The starting design was a 124-residue nanobody against an Actinomycetota protein containing a methylated-DNA-[protein]-cysteine S-methyltransferase DNA binding domain. It sat mainly on the target's acidic N-terminal helix. All structures and effects described here came from computation, and none was checked in the lab.

Target: MDDAYLEAVLDLVATIPPGRAMTYGTVAEVVAERFVAAGEPARGGPRQVGHVMARAGGDVPWWRVVNASGAPPARHLQRALAELRAEATPLVADGTRVALRRAIWFPDEPG

Starting binder: DVQLVESGGGLVQPGGSLRLSCAASGRTSSISPMGWFRQAPGKEREFIGAIYKFSGSTYYAVSEKGRFTISRDNSKNTLYLQMNSLRPEDTAVYYCAAFAPLTLSFTESTVTYWGQGTLVTVSS

Folding the sequences together gives this model.
Amino acid sequence: MDDAYLEAVLDLVATIPPGRAMTYGTVAEVVAERFVAAGEPARGGPRQVGHVMARAGGDVPWWRVVNASGAPPARHLQRALAELRAEATPLVADGTRVALRRAIWFPDEPG
Amino acid sequence: DVQLVESGGGLVQPGGSLRLSCAASGRTSSISPMGWFRQAPGKEREFIGAIYKFSGSTYYAVSEKGRFTISRDNSKNTLYLQMNSLRPEDTAVYYCAAFAPLTLSFTESTVTYWGQGTLVTVSS
């Protein structure tokens, strides 16, 4: 595992606010942009982000990273939904997925 | 902004041990690797080692094998340097350093924040 890639993903995930979410794809895009901004080739993708997240401990809010449909990890679905509800994250009407249109977050943007 | 404050420096006998601490405060989410440099009188500041925030992987300068150990306590935002078997040539000002995420090489030019330094004197 590349320590720099692992650190970049987890640093980003740690900054997602409560009540907001990112997808594996948007995490991968932001991380790749950060490598390019640092003078490195773009690298990583949603699959590599998923690999990092599978190894993330309780030190980061892993439940705030969901798939493109807003679904949390299936293996931890009930725990993730409980955490998301505790943070008042917008969910779709049946409560099974994050309502991405309202919850999606990007780190910013300067300022 | 991030502030780094070192402590634990002082006078120590050759062969002794000393533990330095560096407390980080402020927007600590904007930093990830932390490390130590030192500057002996009349010499350039030199890298000692660094530690990543999440993996906990440590990297030491080749010249520092075996006597110094870097650790960190993320719950207190505190970096440590345990120095053993101290020698007079270890006399220096020791600086805490913080790096931005994605730092790939640990040099003075990649440091984002510096501490003010703490003096360690090794003398009989």

Numbering is sequential along each chain and follows no antibody scheme. In CDR1, Ser32 hydrogen-bonded to target Glu7 and Asp11. CDR2 held target Glu7 through the backbone of residues 53 to 55, while Tyr52 and Phe54 lay against the helix. In CDR3, Pro101 touched target Asp11, Leu102 met target Ala8, Arg34 and Phe35, and Leu104 reached target Glu40.

## Variant 1: Ser55Ala

Ser55Ala seemed to enhance predicted affinity, and the variant became the incumbent. Alanine kept the backbone hydrogen bond to target Glu7 and added packing on target Asp3, suggesting that a methyl group suited this spot better than a polar side chain.

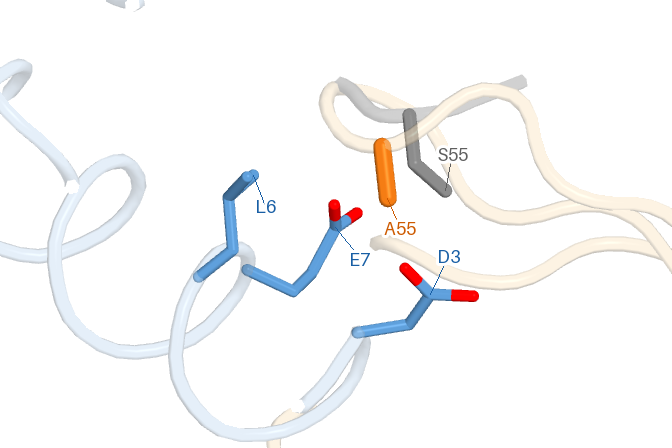
Ser55Ala beside target Asp3, Leu6 and Glu7, with the old side chain gray, the new one orange and target residues blue. Only one of the repeated predictions is pictured each time, with dashes for its possible hydrogen bonds; the text counts only contacts that most of the models share.

## Variant 2: Phe54Asn, Ala55Ser

Once Phe54Asn and Ala55Ser were made, the binder was predicted to grip far more loosely than the incumbent, and it had no reliable pose. Phe54 had covered target Glu7, Leu10, Asp11 and Val60. Small, polar asparagine probably could not replace that ring, and the serine undid the previous gain.

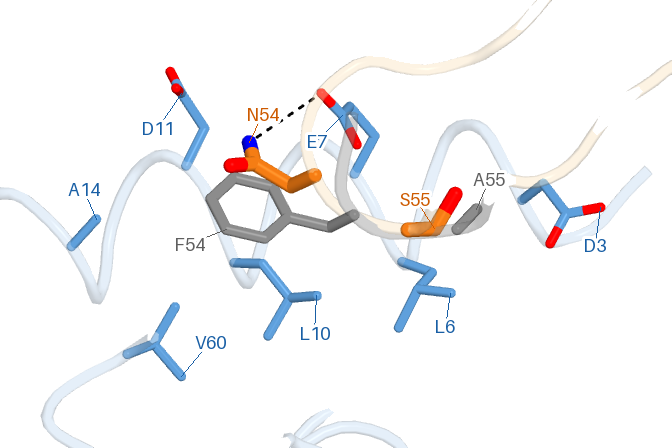
Phe54Asn and Ala55Ser with target Asp3, Glu7, Leu10 and Val60.

## Variant 3: Lys53Val, Ser57Gly

The Lys53Val, Ser57Gly variant showed poorer predicted binding. Valine preserved the backbone bond to target Glu7, but glycine lost serine's hydrogen bond to target Asp3. That loss, or a floppier loop, may have outweighed the extra packing gained by binder Tyr52 and Ala55.

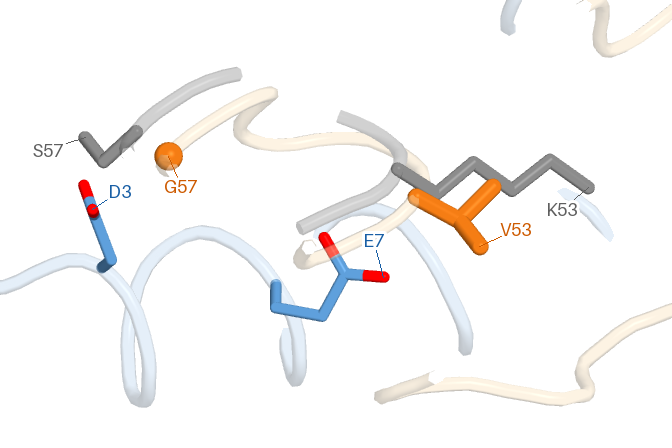
Lys53Val and Ser57Gly near target Asp3 and Glu7.

## Variant 4: Ser32Lys, Ser57Lys

Ser32Lys with Ser57Lys appeared to diminish computed affinity. Lys32 formed a salt bridge with target Asp11 and Lys57 rested on target Asp3, but the serines' hydrogen bonds to target Glu7 and Asp3 disappeared. Complementary charge apparently did not make up for short, well-placed hydroxyls.

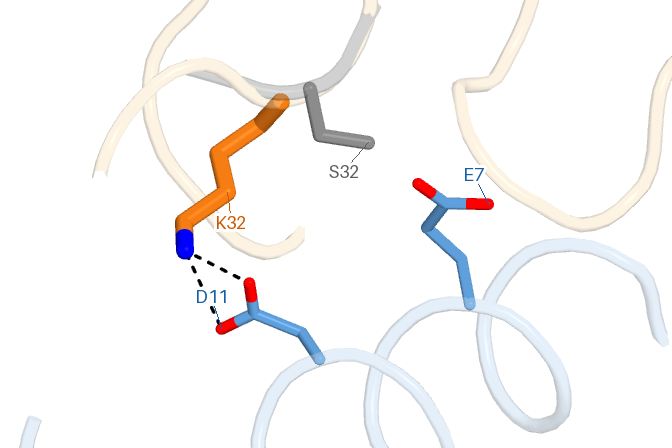
Ser32Lys beside target Glu7 and Asp11.

## Variant 5: Ser32His, Phe54Arg

With Ser32His and Phe54Arg in place, the modelled grip was looser than the incumbent's. His32 made no lasting contact. Arg54 paired with target Asp11 but let go of target Val60, so the salt bridge may have been poor compensation for lost nonpolar packing and Ser32's hydrogen bond.

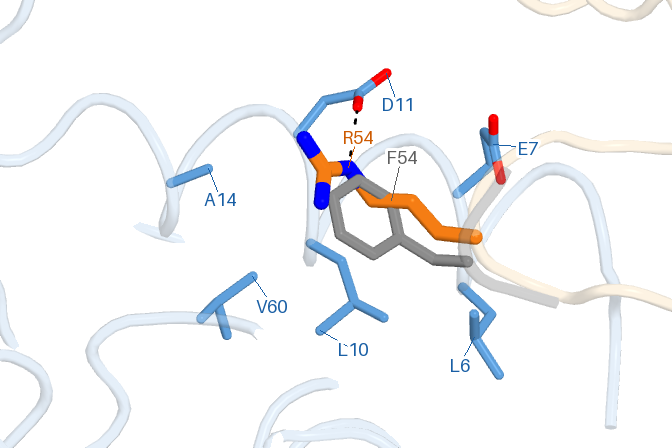
Phe54Arg among target Glu7, Leu10, Asp11 and Val60.

## Variant 6: Phe54Tyr, Tyr59Trp

The Phe54Tyr, Tyr59Trp variant showed essentially unchanged predicted binding and was not kept. Tyr54 retained the ring's contacts and added target Asp59, while binder Trp59 lost tyrosine's hydrogen bond to target Asp3. Either both substitutions were near neutral or they offset each other.

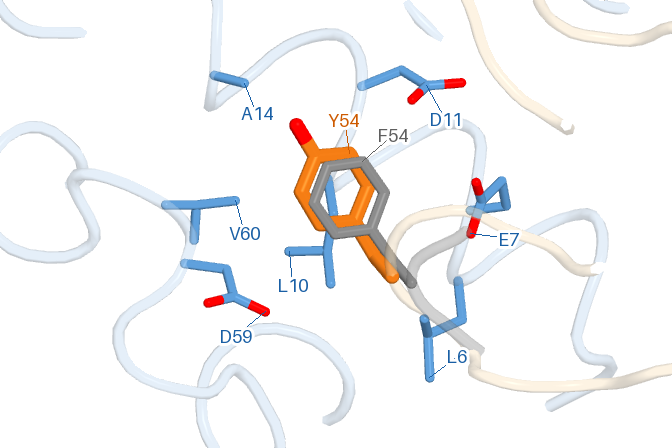
Phe54Tyr with target Leu10, Asp11, Asp59 and Val60.

## Variant 7: Ala55Ser, Leu104Ile

Ala55Ser plus Leu104Ile seemed to lower predicted affinity. Ser55 hydrogen-bonded to target Asp3 instead of packing on it, and Ile104 only grazed target Ala4 and Glu40. The earlier comparison at position 55 had favored alanine, though both substitutions may have contributed.

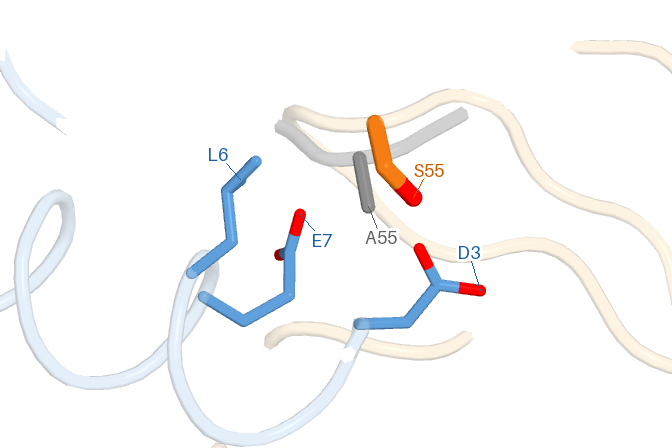
Ala55Ser near target Asp3, Leu6 and Glu7.

## Variant 8: Tyr52Lys

Once Tyr52Lys was made, the binder was expected to hold far more loosely, and it could not be placed with confidence. Tyr52 had lain against target Asp3 and Glu7. This lone substitution suggested that the ring's broad surface mattered more than an opposite charge, even beside acids.

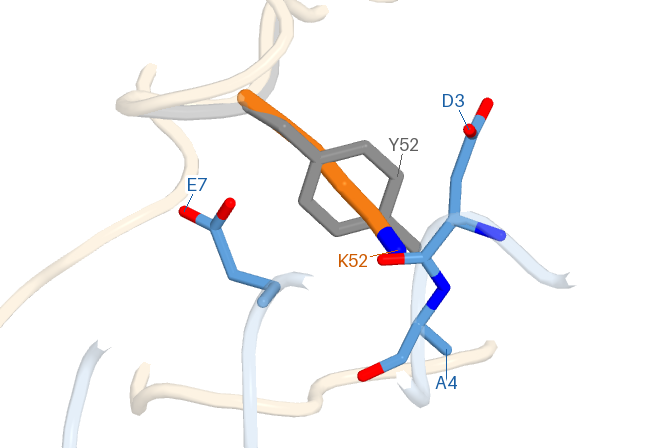
Tyr52Lys laid onto the earlier design's pose, with target Asp3, Ala4 and Glu7.

## Variant 9: Ser32Ala, Leu102Phe

The Ser32Ala, Leu102Phe variant showed better predicted binding and became the incumbent. Phe102 kept target Ala8 and Arg34, left target Phe35 and gained a backbone hydrogen bond to target Asp11. Binder Tyr52 and Ser57 also added packing. Since Ala32 gave up a hydrogen bond, the larger ring was the likelier benefit, although it was not tested alone.

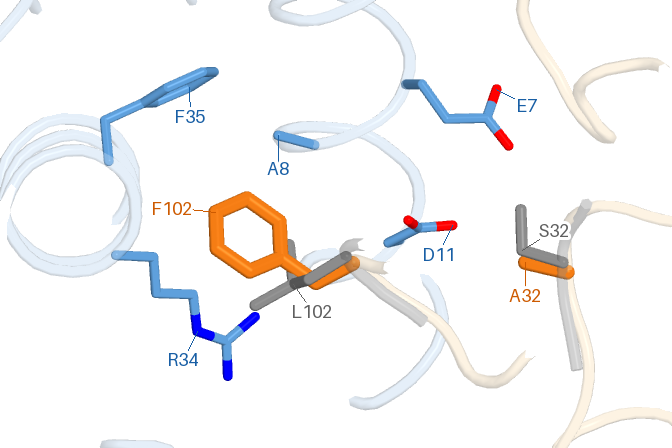
Leu102Phe and Ser32Ala near target Glu7, Ala8, Asp11 and Arg34, with the old binder laid onto the new pose.

## Variant 10: Phe54Asn, Ala55Leu

Phe54Asn with Ala55Leu appeared to cut computed affinity sharply, leaving no trustworthy pose. Asparagine again removed the ring from target Leu10 and Val60, and leucine may have crowded the spot by target Asp3.

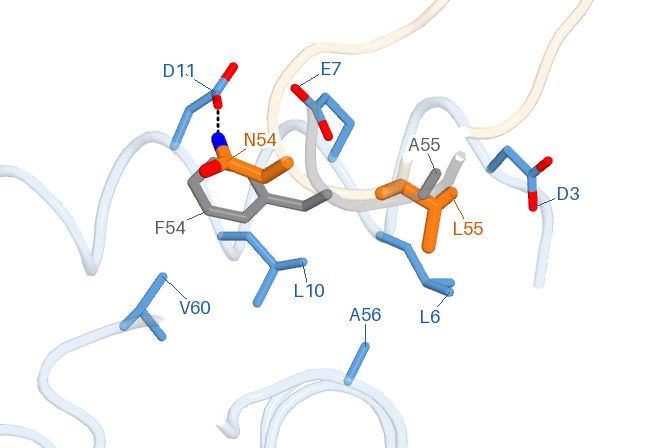
Phe54Asn and Ala55Leu with target Asp3, Glu7, Leu10 and Val60.

## Variant 11: Tyr52Arg, Phe54Tyr

After Tyr52Arg and Phe54Tyr, the predicted grip was far looser than the incumbent's. Arg52 still touched target Asp3, Ala4 and Glu7, while Tyr54 lacked the contact with target Asp59 and binder Phe102 left target Ala8. These modest shifts hardly explained the drop. Tyrosine had been tolerated at 54, making arginine the stronger suspect.

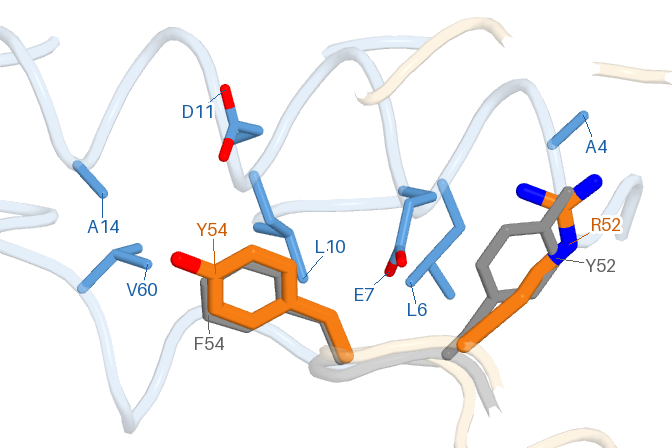
Phe54Tyr and Tyr52Arg near target Ala4, Glu7, Leu10 and Val60.

## Variant 12: Phe54Tyr, Leu104Phe

The Phe54Tyr, Leu104Phe variant showed better modelled binding and took over as incumbent. Tyr54 matched phenylalanine's contacts. Leu104 had only brushed target Ala38, whereas Phe104 settled against target Ala8, Phe35, Ala38 and Glu40. Covering this largely nonpolar patch probably drove the gain.

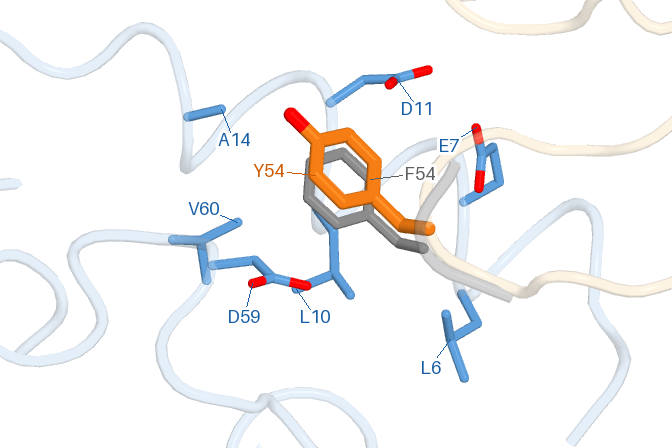
Phe54Tyr among target Glu7, Leu10, Asp59 and Val60.

## Variant 13: Phe102Tyr, Phe104Met

Phe102Tyr with Phe104Met seemed to reduce predicted affinity greatly. Tyr102 gained target Phe35 but lost target Asp11 and Leu12, Met104 retained only target Glu40, and binder Pro101 came off target Asp11. The added hydroxyl, the missing ring or both apparently unseated CDR3.

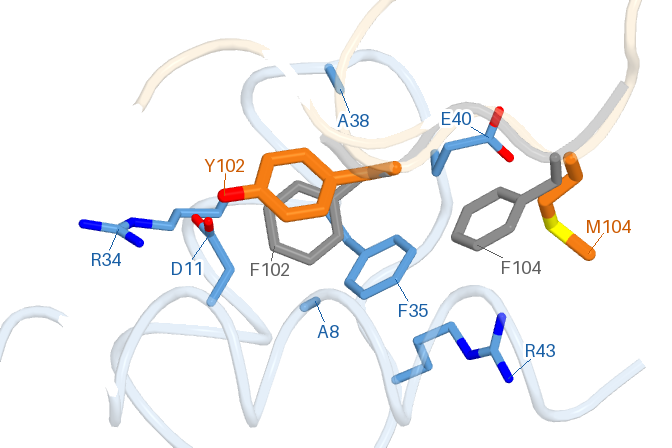
Phe102Tyr and Phe104Met near target Ala8, Arg34, Phe35 and Glu40, with the old binder laid onto the new pose.

## Variant 14: Ala32Arg, Tyr59His

Once Ala32Arg and Tyr59His were made, the binder was predicted to hold less tightly. Arg32 formed a salt bridge with target Asp11, binder position 59 still had no stable contact, and Phe104 lost target Glu40. As with lysine, confining a long, charged side chain may have cost more than the bridge returned.

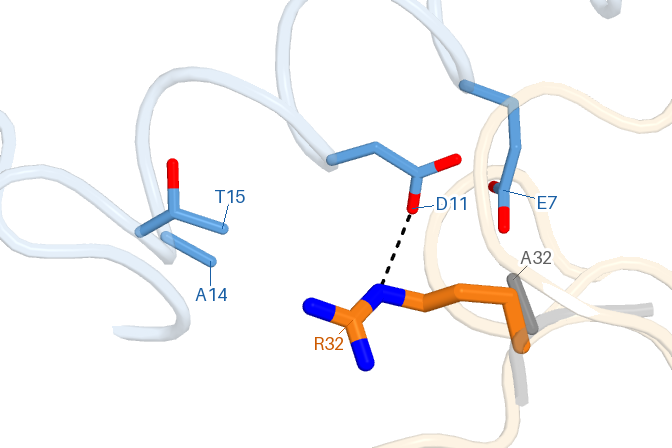
Ala32Arg beside target Glu7, Asp11, Ala14 and Thr15.

## Variant 15: Tyr54Leu, Phe104Tyr

The Tyr54Leu, Phe104Tyr variant showed much poorer predicted binding, with no dependable placement. Leucine removed the flat ring over target Leu10 and Val60, while tyrosine brought a hydroxyl to the nonpolar patch around target Phe35. Either could have been responsible.

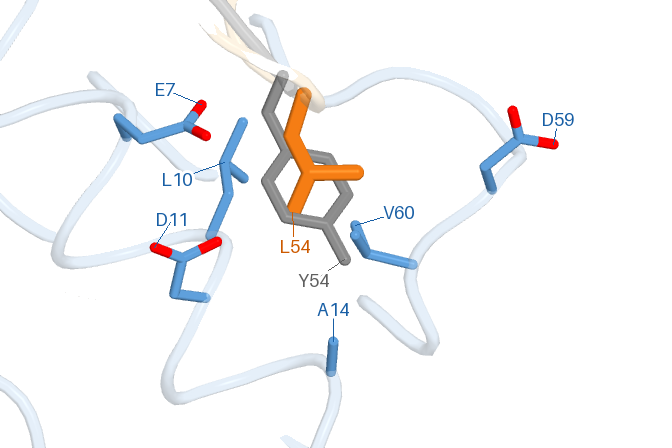
Tyr54Leu with target Glu7, Leu10, Asp59 and Val60.

## Variant 16: Ala32Ser, Tyr59Phe

Ala32Ser with Tyr59Phe appeared to enhance computed affinity, and both were carried forward. Where alanine had scarcely reached, Ser32 hydrogen-bonded to target Glu7 and Asp11. Phe102 regained its backbone bond to target Asp11, though Phe104 left target Glu40. Binder position 59 made no persistent contact before or after, so serine was the more plausible contributor.

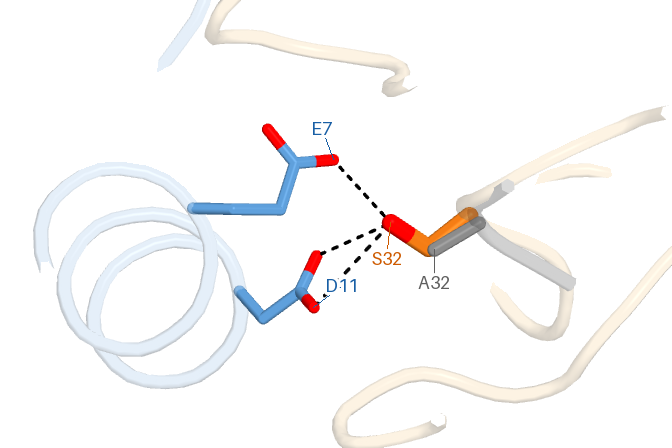
Ala32Ser beside target Glu7 and Asp11.

## Variant 17: Ser32Arg, Phe104Asp

With Ser32Arg and Phe104Asp made, the expected grip was far looser than the incumbent's, and no convincing pose emerged. Arginine removed the hydroxyl that had bonded to target Glu7 and Asp11. Aspartate replaced the ring on target Ala8, Phe35 and Ala38 with a charge that was probably costly to bury.

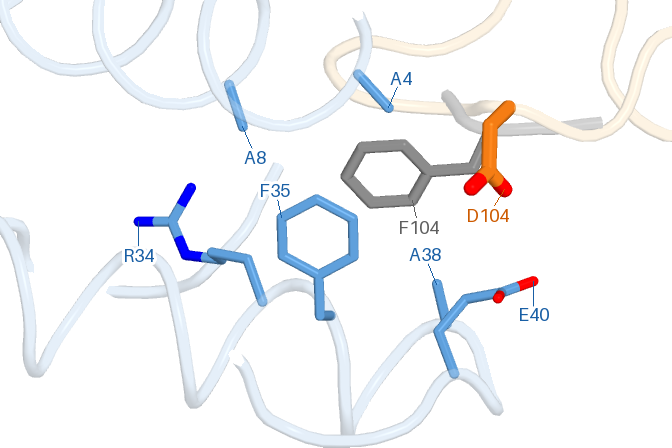
Phe104Asp laid onto the earlier design's pose, with target Ala8, Phe35, Ala38 and Glu40.

## What the predictions favored

The best design was variant 16, which had a confidently modelled interface and was predicted to bind far better than the start. It carried Phe54Tyr, Ser55Ala, Tyr59Phe, Leu102Phe and Leu104Phe.

Final binder: DVQLVESGGGLVQPGGSLRLSCAASGRTSSISPMGWFRQAPGKEREFIGAIYKYAGSTFYAVSEKGRFTISRDNSKNTLYLQMNSLRPEDTAVYYCAAFAPFTFSFTESTVTYWGQGTLVTVSS

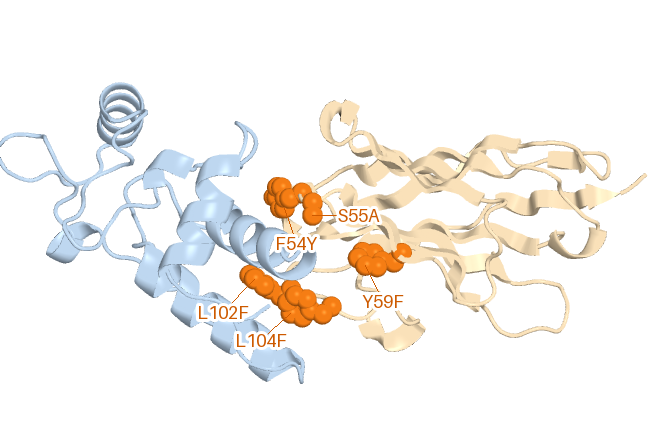
The final complex, with the target pale blue, the binder pale orange and side chains that differ from the start as orange spheres.

The predictions favored aromatic packing supported by short hydrogen-bonding groups. In CDR2, that meant tyrosine at 52 against target Asp3, Ala4 and Glu7, tyrosine or phenylalanine at 54 over target Leu10 and Val60, and alanine at 55, with the loop backbone holding target Glu7. In CDR3, phenylalanine was preferred at 102, against target Ala8, Asp11, Leu12 and Arg34, and at 104, against target Ala8, Phe35 and Ala38. Serine suited position 32, facing target Glu7 and Asp11, and position 57, facing target Asp3.

The predictions argued against removing the rings at 52, 54 or 104, and against more polar side chains at 102 or 104. Despite the acidic helix, every variant that introduced lysine or arginine fared worse, even when a salt bridge formed. Most substitutions came in pairs, so the firmest individual preferences were alanine over serine at 55 and tyrosine over lysine at 52.